Designing an antibody against a cysteine-rich CPCC domain protein

A phenylalanine, the second of an adjacent pair, sits in a loop of the target, a cysteine-rich CPCC domain-containing protein from Bacillota. Aspartates flank the pair, putting oily rings right beside negative charge. The binder was an antibody Fv, altered in steps, each applied to the best version so far, called the working design. All structures and outcomes here were computed by a predictive model, and none was confirmed by experiment.

Target sequence: MTRKDECSYPMKCPVCGNWVDFFDICENCGYQNQGVDEDNGLRGPNRMTLTEAKEAYRNGHKIY

Starting design: VH: QVQLKESGPGLVAPSQSLSITCTVSGFSLSKLSVHWVRQPPGKGLEWLGIIQRRDRTYYDSALMSRLSISKDNSKSQVFLKMNSLQSTDTAMYYCASANEKHRFTMQYWGQGTLVTVSA VL: DVLMTQTPLSLPVSLGDQASISCRSSQILAGSEGIDALEWYLQKPGQSPKLLIYKTSTRDSGVPDRFSGSGSGTDFTLKISGVEAEDLGVYYCFQFVKFPPTFGGGTQLEIK

Co-folded model of the target and the binder:
């Protein structure tokens, strides 16, 4: 589990709530974080949208 | 403490490819993010790209068609490749990284390696 | 892309003066969740750049407290109280709130 003080630019992962660094992959769920603005229904660096990633996480499926 | 050192070709002909190696020591490369930054002589800093954990890469949009960053964790080396060089690619090339708490910030820098593209 | 405009381009000072360097972005740098990915670097003559400030106002380890960063939105400032000879060089701001990360054009701090 990543701690807030391990991050230069800490944010909460929008999928699982774990602390992540900006531009980094969440160690808990694997979602690539670029900030919340790119997730308003648009695909970011992940194969999934944020909505799809949240559903996958809730169902215990891998995030791509 | 993280230490970085660039090694490049020095002189390169136009239209050829550039390859630069950044050797990382003092910390495991598998846990670092490594940036590439260049500086044309007498000019400012220009961010080129980054390679992160799990080999995730991002590049400057103007250069992404010519630029590739890769690494070999077992050799503790990061590689910059740039194709189709022109005289405007003459610059000092740096690699830079953070410690484990500043993963994206460029806290540690190599000394740089000058690449000259002569017409 | 976010354009980072630094002023002045050259800042002549006497030792002991206060120096103020401005960095203005072409877009609001409001970072995700209020996080400011705005940094300041110093490149001394003949040397590699060195990190001074991250998160707009947080000094890196070993950076003297005469350096202070501030700002928000589009306007950011680096202040140096009591400039010393070791402070001379070129100062760059850097943002990675919006992709791609970008440097400012630099401000040269020089004597007189």
């Amino acid at each position: 589990m990543t701690r807030k003080d391990e991050c230069s630019y800490p944010m909460k992962c929008p999928v699982c709530g774990n602390w992540v660094d900006f531009f980094d992959i969440c160690e808990n769920c694997g979602y690539q974080n670029q900030g919340v603005d790119e997730d308003n229904g648009l695909r970011g660096p992940n194969r999934m949208t944020l909505t799809e990633a949240k559903e996958a996480y809730r169902n215990g499926h891998k995030i791509y | 403490q993280v230490q970085l050192k660039e090694s490049g070709p020095g002189l390169v002909a136009p239209s050829q490819s550039l390859s630069i190696t950044c050797t990382v020591s003092g910390f495991s490369l598998s846990k670092l993010s490594v940036h590439w930054v260049r500086q044309p002589p007498g000019k400012g800093l220009e961010w080129l790209g980054i390679i992160q954990r799990r080999d995730r890469t991002y590049y400057d949009s103007a250069l992404m068609s010519r630029l590739s960053i890769s690494k070999d964790n077992s050799k503790s080396q990061v590689f910059l490749k740039m194709n189709s060089l022109q005289s405007t690619d003459t610059a000092m090339y740096y690699c830079a990284s953070a410690n484990e708490k500043h993963r994206f910030t460029m806290q540690y820098w190599g000394q740089g390696t000058l690449v000259t593209v002569s017409a | 892309d976010v354009l980072m405009t630094q002023t002045p381009l050259s800042l002549p000072v006497s030792l002991g003066d206060q120096a103020s360097i401005s960095c203005r972005s072409s877009q609001i740098l409001a970072g995700s969740e209020g996080i400011d990915a705005l940094e300041w670097y110093l490149q001394k003559p003949g040397q590699s750049p060195k990190l001074l400030i991250y998160k707009t106002s947080t000094r890196d380890s070993g950076v003297p407290d005469r350096f202070s960063g501030s700002g928000s939105g589009t306007d950011f400032t680096l202040k140096i109280s009591g400039v010393e000879a070791e402070d001379l060089g070129v100062y760059y701001c850097f943002q990675f709130v919006k992709f791609p990360p970008t440097f400012g054009g630099g401000t040269q701090l020089e004597i007189k």

The prefixes H: and L: mark the binder's heavy and light chains, and residues without a prefix belong to the target. Numbering runs sequentially along each chain.

The first step swapped H:leucine 32 to serine in CDR-H1 and H:glutamine 52 to arginine in CDR-H2. The starting design could not be placed reliably on the target, so the old contacts were unknown. The mutant was predicted to bind more avidly and became the working design. H:Arg52 hydrogen-bonded to Gln32 and the backbone of Phe23, while H:Ser32 found no lasting partner. A long, positive hydrogen-bond donor plausibly suited this acidic surface, although neither swap was tested alone.

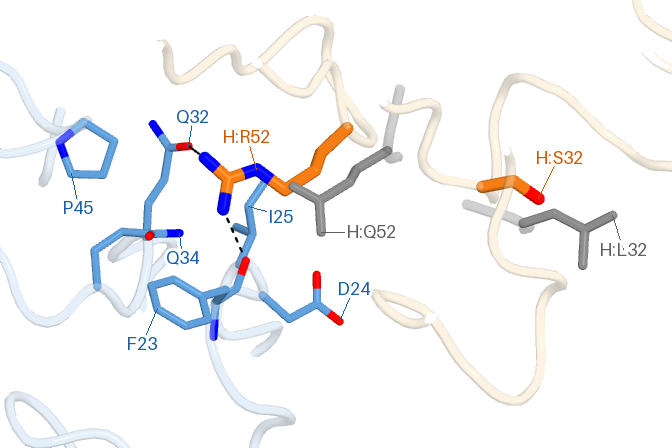
H:glutamine 52 to arginine and H:leucine 32 to serine, with old side chains gray, new ones orange, and target residues including Phe23, Asp24 and Gln32 blue. Throughout, dashed lines are the polar contacts of just the one model drawn; the text goes by what most predictions agree on, which may be fewer bonds.

The second step swapped H:arginine 53 to phenylalanine in CDR-H2 and L:valine 97 to phenylalanine in CDR-L3. The arginine had formed salt bridges with Asp24 and Glu27 and a hydrogen bond to the Ile25 backbone, and the valine had grazed Phe22 and Phe23. Prediction placed the pair below the working design. No reliable binding geometry emerged, but removing a positive charge from between acidic side chains was a likely cost.

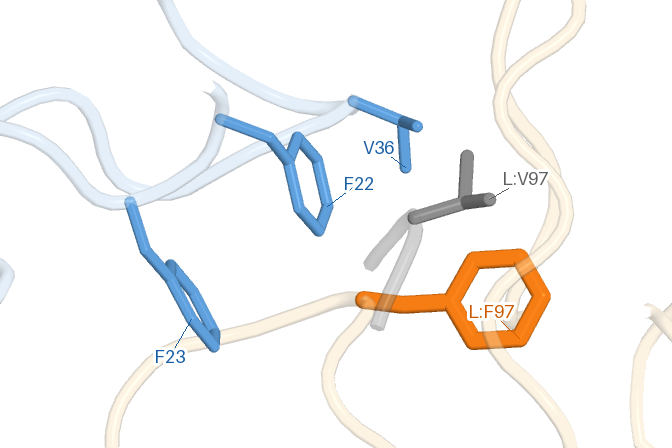
L:valine 97 to phenylalanine, with Phe22, Phe23 and Val36.

The third step swapped H:arginine 103 to tyrosine in CDR-H3 and L:lysine 98 to histidine in CDR-L3. This arginine had also paired with Asp24 and Glu27, and the lysine had brushed Phe23. Predicted binding went up, and both swaps were kept. H:Tyr103 lay against Asp21 and hydrogen-bonded to the Phe22 backbone, L:His98 hydrogen-bonded to Asp37, and L:Val97 settled onto Val36. With H:Arg53 already serving the same acids, the arginine may have been dispensable, though either swap could have supplied the gain.

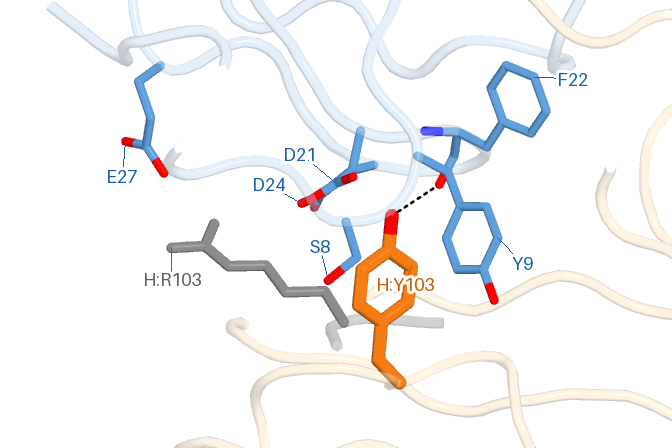
H:arginine 103 to tyrosine, with Asp21, Phe22, Asp24 and Glu27.

The fourth step swapped L:phenylalanine 96 to valine in CDR-L3, where the ring had rested against Tyr9 and Phe23. The mutant was expected to bind far more avidly and became the working design. Valine touched the same rings, but the surroundings shifted. H:Arg52 gained a hydrogen bond to the Phe22 backbone, H:Arg53 reached Thr2 and H:Tyr58 met Asp24, while H:Tyr103 left Asp21 and Phe22. The smaller side chain probably relieved crowding among the aromatic rings and let CDR-H2 seat better.

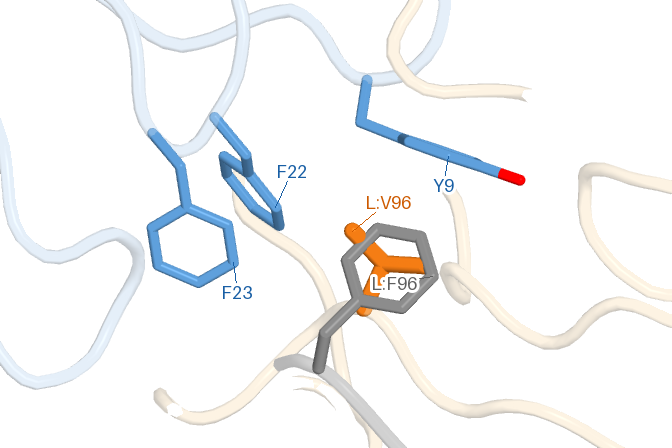
L:phenylalanine 96 to valine, with Tyr9, Phe22 and Phe23.

The fifth step swapped H:threonine 105 to isoleucine in CDR-H3 and L:phenylalanine 99 to leucine in CDR-L3. The threonine had skimmed Ser8 and Tyr9, and the phenylalanine had leaned on Phe23. Modelling placed this variant far below the working design. H:Ile105 pressed against Tyr9 and L:Leu99 against Phe23 and Gln34, but H:Arg52 lost its salt bridge to Asp24 and its bond to Phe22. The new packing apparently could not repay the loss of polar and ring-to-ring contacts.

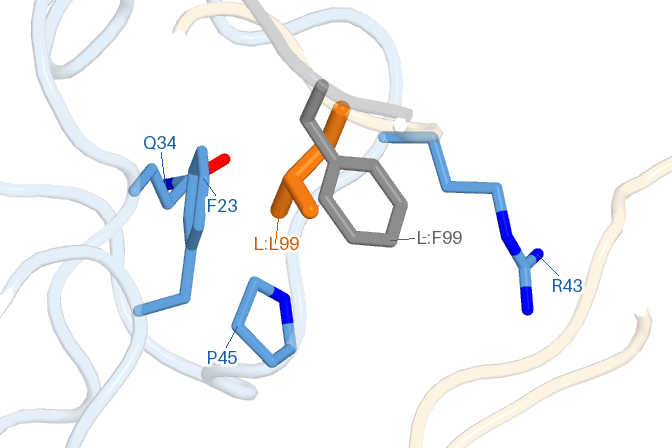
L:phenylalanine 99 to leucine, with Phe23, Gln34, Arg43 and Pro45.

The sixth step swapped L:alanine 37 to isoleucine in CDR-L1 and L:phenylalanine 99 to glycine. The alanine had nestled against Tyr9 and Phe22, and the phenylalanine against Phe23. Computed binding went down sharply. Isoleucine kept the alanine's partners, glycine hardly reached Phe23, and H:Arg53 lost its bonds to Asp24 and Ile25. Added bulk in one place, a hollow in another, or both may have shifted the antibody on the target.

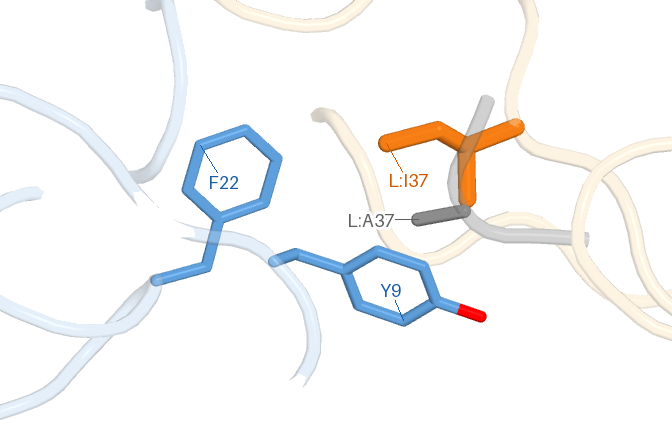
L:alanine 37 to isoleucine, with Tyr9 and Phe22.

The seventh step swapped L:alanine 30 to tryptophan in CDR-L1 and L:valine 97 to tryptophan. Both old residues had touched Val36, the alanine only lightly. The mutant was predicted to bind much less avidly than the working design. L:Trp30 had no consistent partner, and L:Trp97 covered Phe22 and Val36. Meanwhile L:Ser32 came away from Met11 and Phe22, suggesting that one or both large rings displaced CDR-L1.

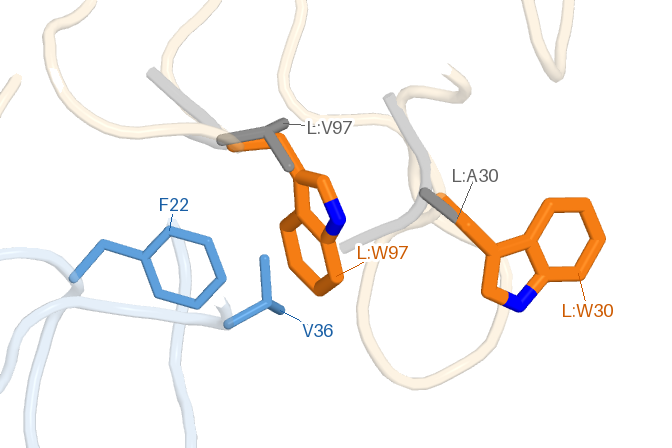
L:valine 97 to tryptophan and L:alanine 30 to tryptophan, with Phe22 and Val36.

The eighth step swapped H:histidine 102 to leucine in CDR-H3. The histidine had lain against Thr2 and Glu6. Prediction put the swap below the working design. Leucine retained Glu6 but not Thr2, and L:Ala37 slipped off Phe22. This polar patch probably suited a polar ring better than a plain hydrocarbon.

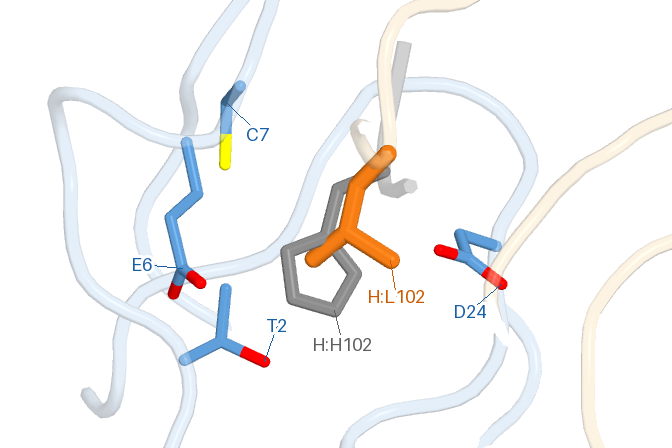
H:histidine 102 to leucine, with Thr2, Glu6, Cys7 and Asp24.

The ninth step combined H:histidine 102 to leucine with H:tyrosine 103 to arginine. In the working design, the histidine met Thr2 and Glu6, and the tyrosine now lay along Glu6, Cys7 and Ser8. Expected binding went down. Leucine moved to Ser8, while the arginine formed salt bridges with Glu6 and Glu27 and hydrogen-bonded to Thr2, which H:Arg53 released. The new arginine may have competed for partners already in use, and its salt bridges did not rescue the leucine swap.

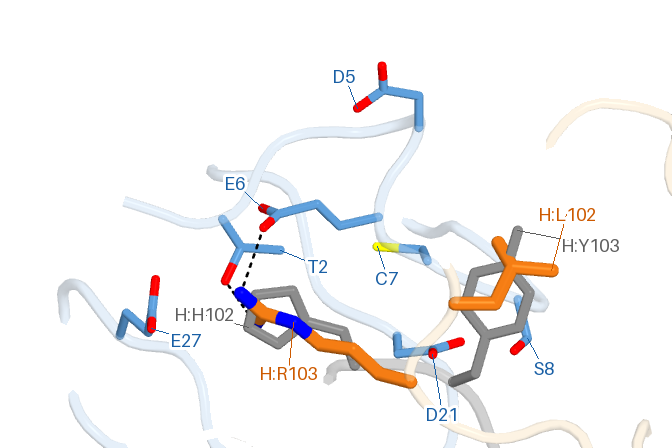
H:tyrosine 103 to arginine and H:histidine 102 to leucine, with Thr2, Glu6, Ser8 and Glu27.

The tenth step swapped H:tyrosine 58 to leucine in CDR-H2. The tyrosine had rested on Phe23, Asp24 and Pro45 and hydrogen-bonded to the backbones of Asp24 and Asn33. The mutant was expected to bind far less avidly than the working design. Leucine kept only Pro45, and the salt bridge from H:Arg52 to Asp24 disappeared. The position seemed to need tyrosine's combination of a broad ring and a hydroxyl, and leucine offered neither.

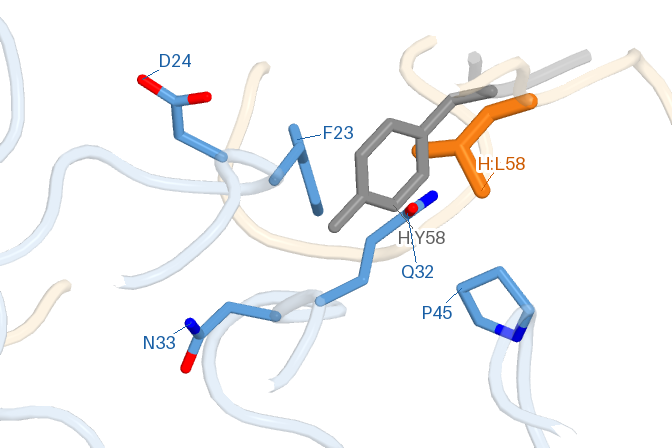
H:tyrosine 58 to leucine, with Phe23, Asp24, Asn33 and Pro45.

The eleventh step swapped H:arginine 53 to glycine and L:phenylalanine 99 to tyrosine. The arginine had engaged Thr2, Asp24, Ile25 and Glu27, and the phenylalanine had touched Phe23. Modelling placed the pair far below the working design. Glycine made no stable contact, whereas tyrosine kept Phe23 and added Gln34 and Asp37. The missing salt bridges were the likelier cause, though the tyrosine could not be cleared.

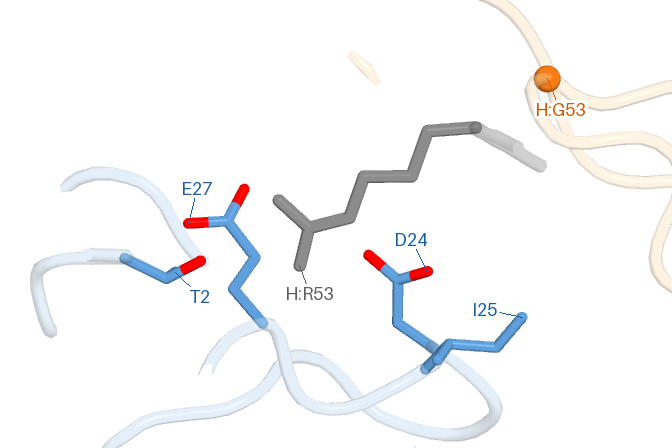
H:arginine 53 to glycine, with Thr2, Asp24, Ile25 and Glu27.

The twelfth step swapped H:arginine 53 to histidine and, in CDR-L1, L:glutamate 33 to phenylalanine. The arginine had bridged Asp24 and Glu27, while the glutamate had paired with Lys4 and lain against Trp19. Predicted binding fell steeply, and the complex could not be modelled with confidence. Each swap removed a complementary charge, histidine being mostly neutral, so either could have been responsible.

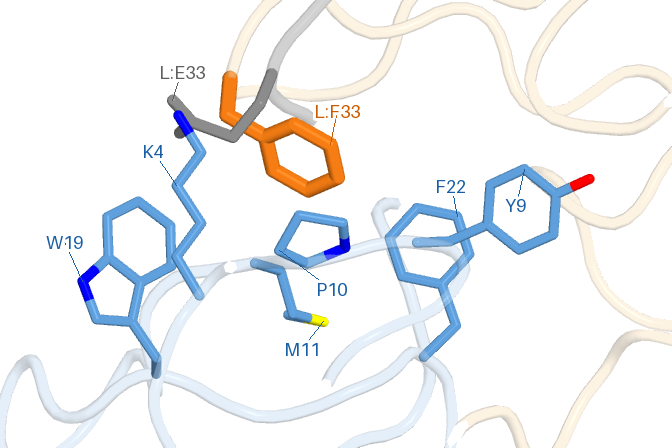
L:glutamate 33 to phenylalanine, with Lys4, Met11 and Trp19.

The thirteenth step swapped H:threonine 105 to valine and, in CDR-L1, L:glycine 31 to serine. The threonine had made glancing contact with Ser8 and Tyr9, as had the glycine with Phe22 and Val36. The mutant was predicted to bind far less avidly than the working design. Valine sat much as threonine had, the new serine met Phe22, and neighbouring L:Ser32 lost Met11. Farther away, H:Thr57 lost its backbone bond to Gln32. These modest changes did not readily explain so large a drop.

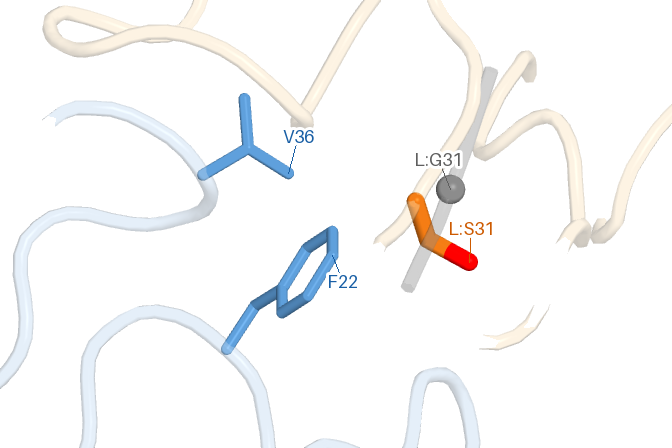
L:glycine 31 to serine, with Phe22 and Val36.

The fourteenth step swapped L:alanine 37 to leucine and L:valine 97 to leucine. The alanine had fitted against Tyr9 and Phe22, and the valine against Val36. Prediction ranked the pair far below the working design and gave no dependable structure. Crowding was a reasonable guess, since every variant that enlarged either residue had fared worse, though always alongside another swap.

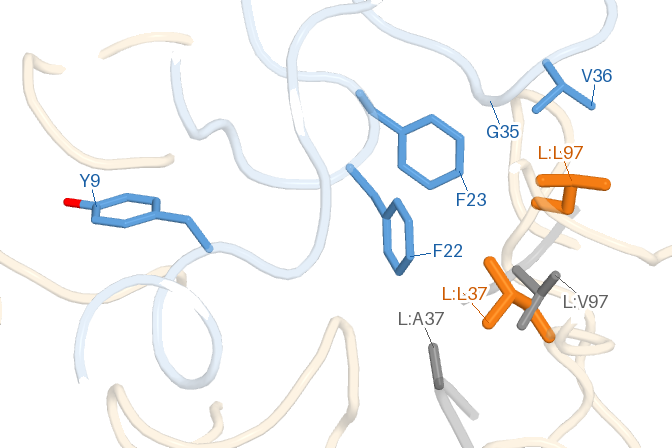
L:valine 97 to leucine and L:alanine 37 to leucine, with Tyr9, Phe22, Phe23 and Val36.

The fifteenth step swapped H:phenylalanine 104 to asparagine in CDR-H3. The ring had contacted Tyr9 and Phe23, and the backbone had hydrogen-bonded to Ser8. Computed binding went down sharply. Asparagine still touched Tyr9 and made hydrogen bonds to Asp21 and the Phe22 backbone, but it lost Phe23 and Ser8. Those new bonds, which compete with water, were probably a poor exchange for aromatic packing.

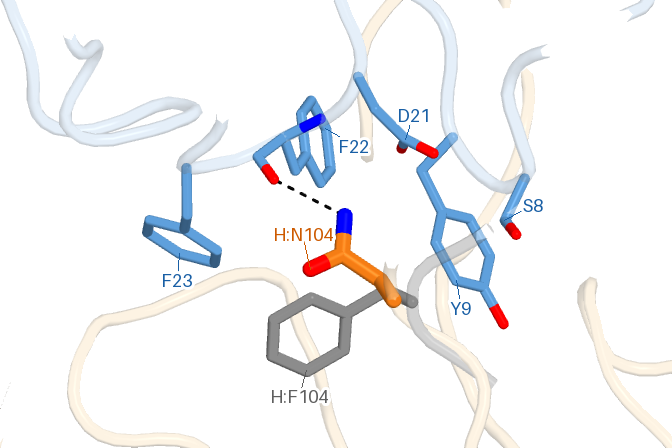
H:phenylalanine 104 to asparagine, with Ser8, Tyr9, Asp21, Phe22 and Phe23.

The best design overall was the one made in the fourth step. It carried H:leucine 32 to serine, H:glutamine 52 to arginine, H:arginine 103 to tyrosine, L:phenylalanine 96 to valine and L:lysine 98 to histidine. Its interface was modelled with confidence, and its predicted binding was far better than at the start.

Final design: VH: QVQLKESGPGLVAPSQSLSITCTVSGFSLSKSSVHWVRQPPGKGLEWLGIIRRRDRTYYDSALMSRLSISKDNSKSQVFLKMNSLQSTDTAMYYCASANEKHYFTMQYWGQGTLVTVSA VL: DVLMTQTPLSLPVSLGDQASISCRSSQILAGSEGIDALEWYLQKPGQSPKLLIYKTSTRDSGVPDRFSGSGSGTDFTLKISGVEAEDLGVYYCFQVVHFPPTFGGGTQLEIK

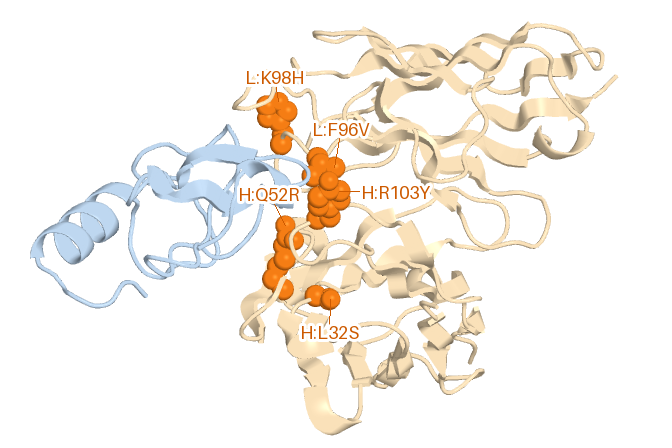
The whole final complex, with the target pale blue, the binder pale orange and side chains that differ from the start as orange spheres.

Around the target's Tyr9, Phe22 and Phe23, the predictions favored a mix of aromatic rings, at H:Tyr58, H:Phe104 and L:Phe99, and small hydrophobic side chains, at L:Val96, L:Ala37 and nearby L:Val97. Beyond that core they favored matched charges, with H:Arg52 facing Asp24, H:Arg53 facing Asp24 and Glu27, and L:Glu33 facing Lys4. Polar rings were preferred at H:His102 and H:Tyr103 beside Glu6, and at L:His98 beside Asp37. The evidence was cleanest for H:Tyr58, H:His102, H:Phe104 and L:Val96, whose positions were varied alone, while the rest came from paired swaps. The predictions argued against enlarging the small light-chain residues, removing the paired charges, or giving up a well-seated ring for extra hydrogen bonds.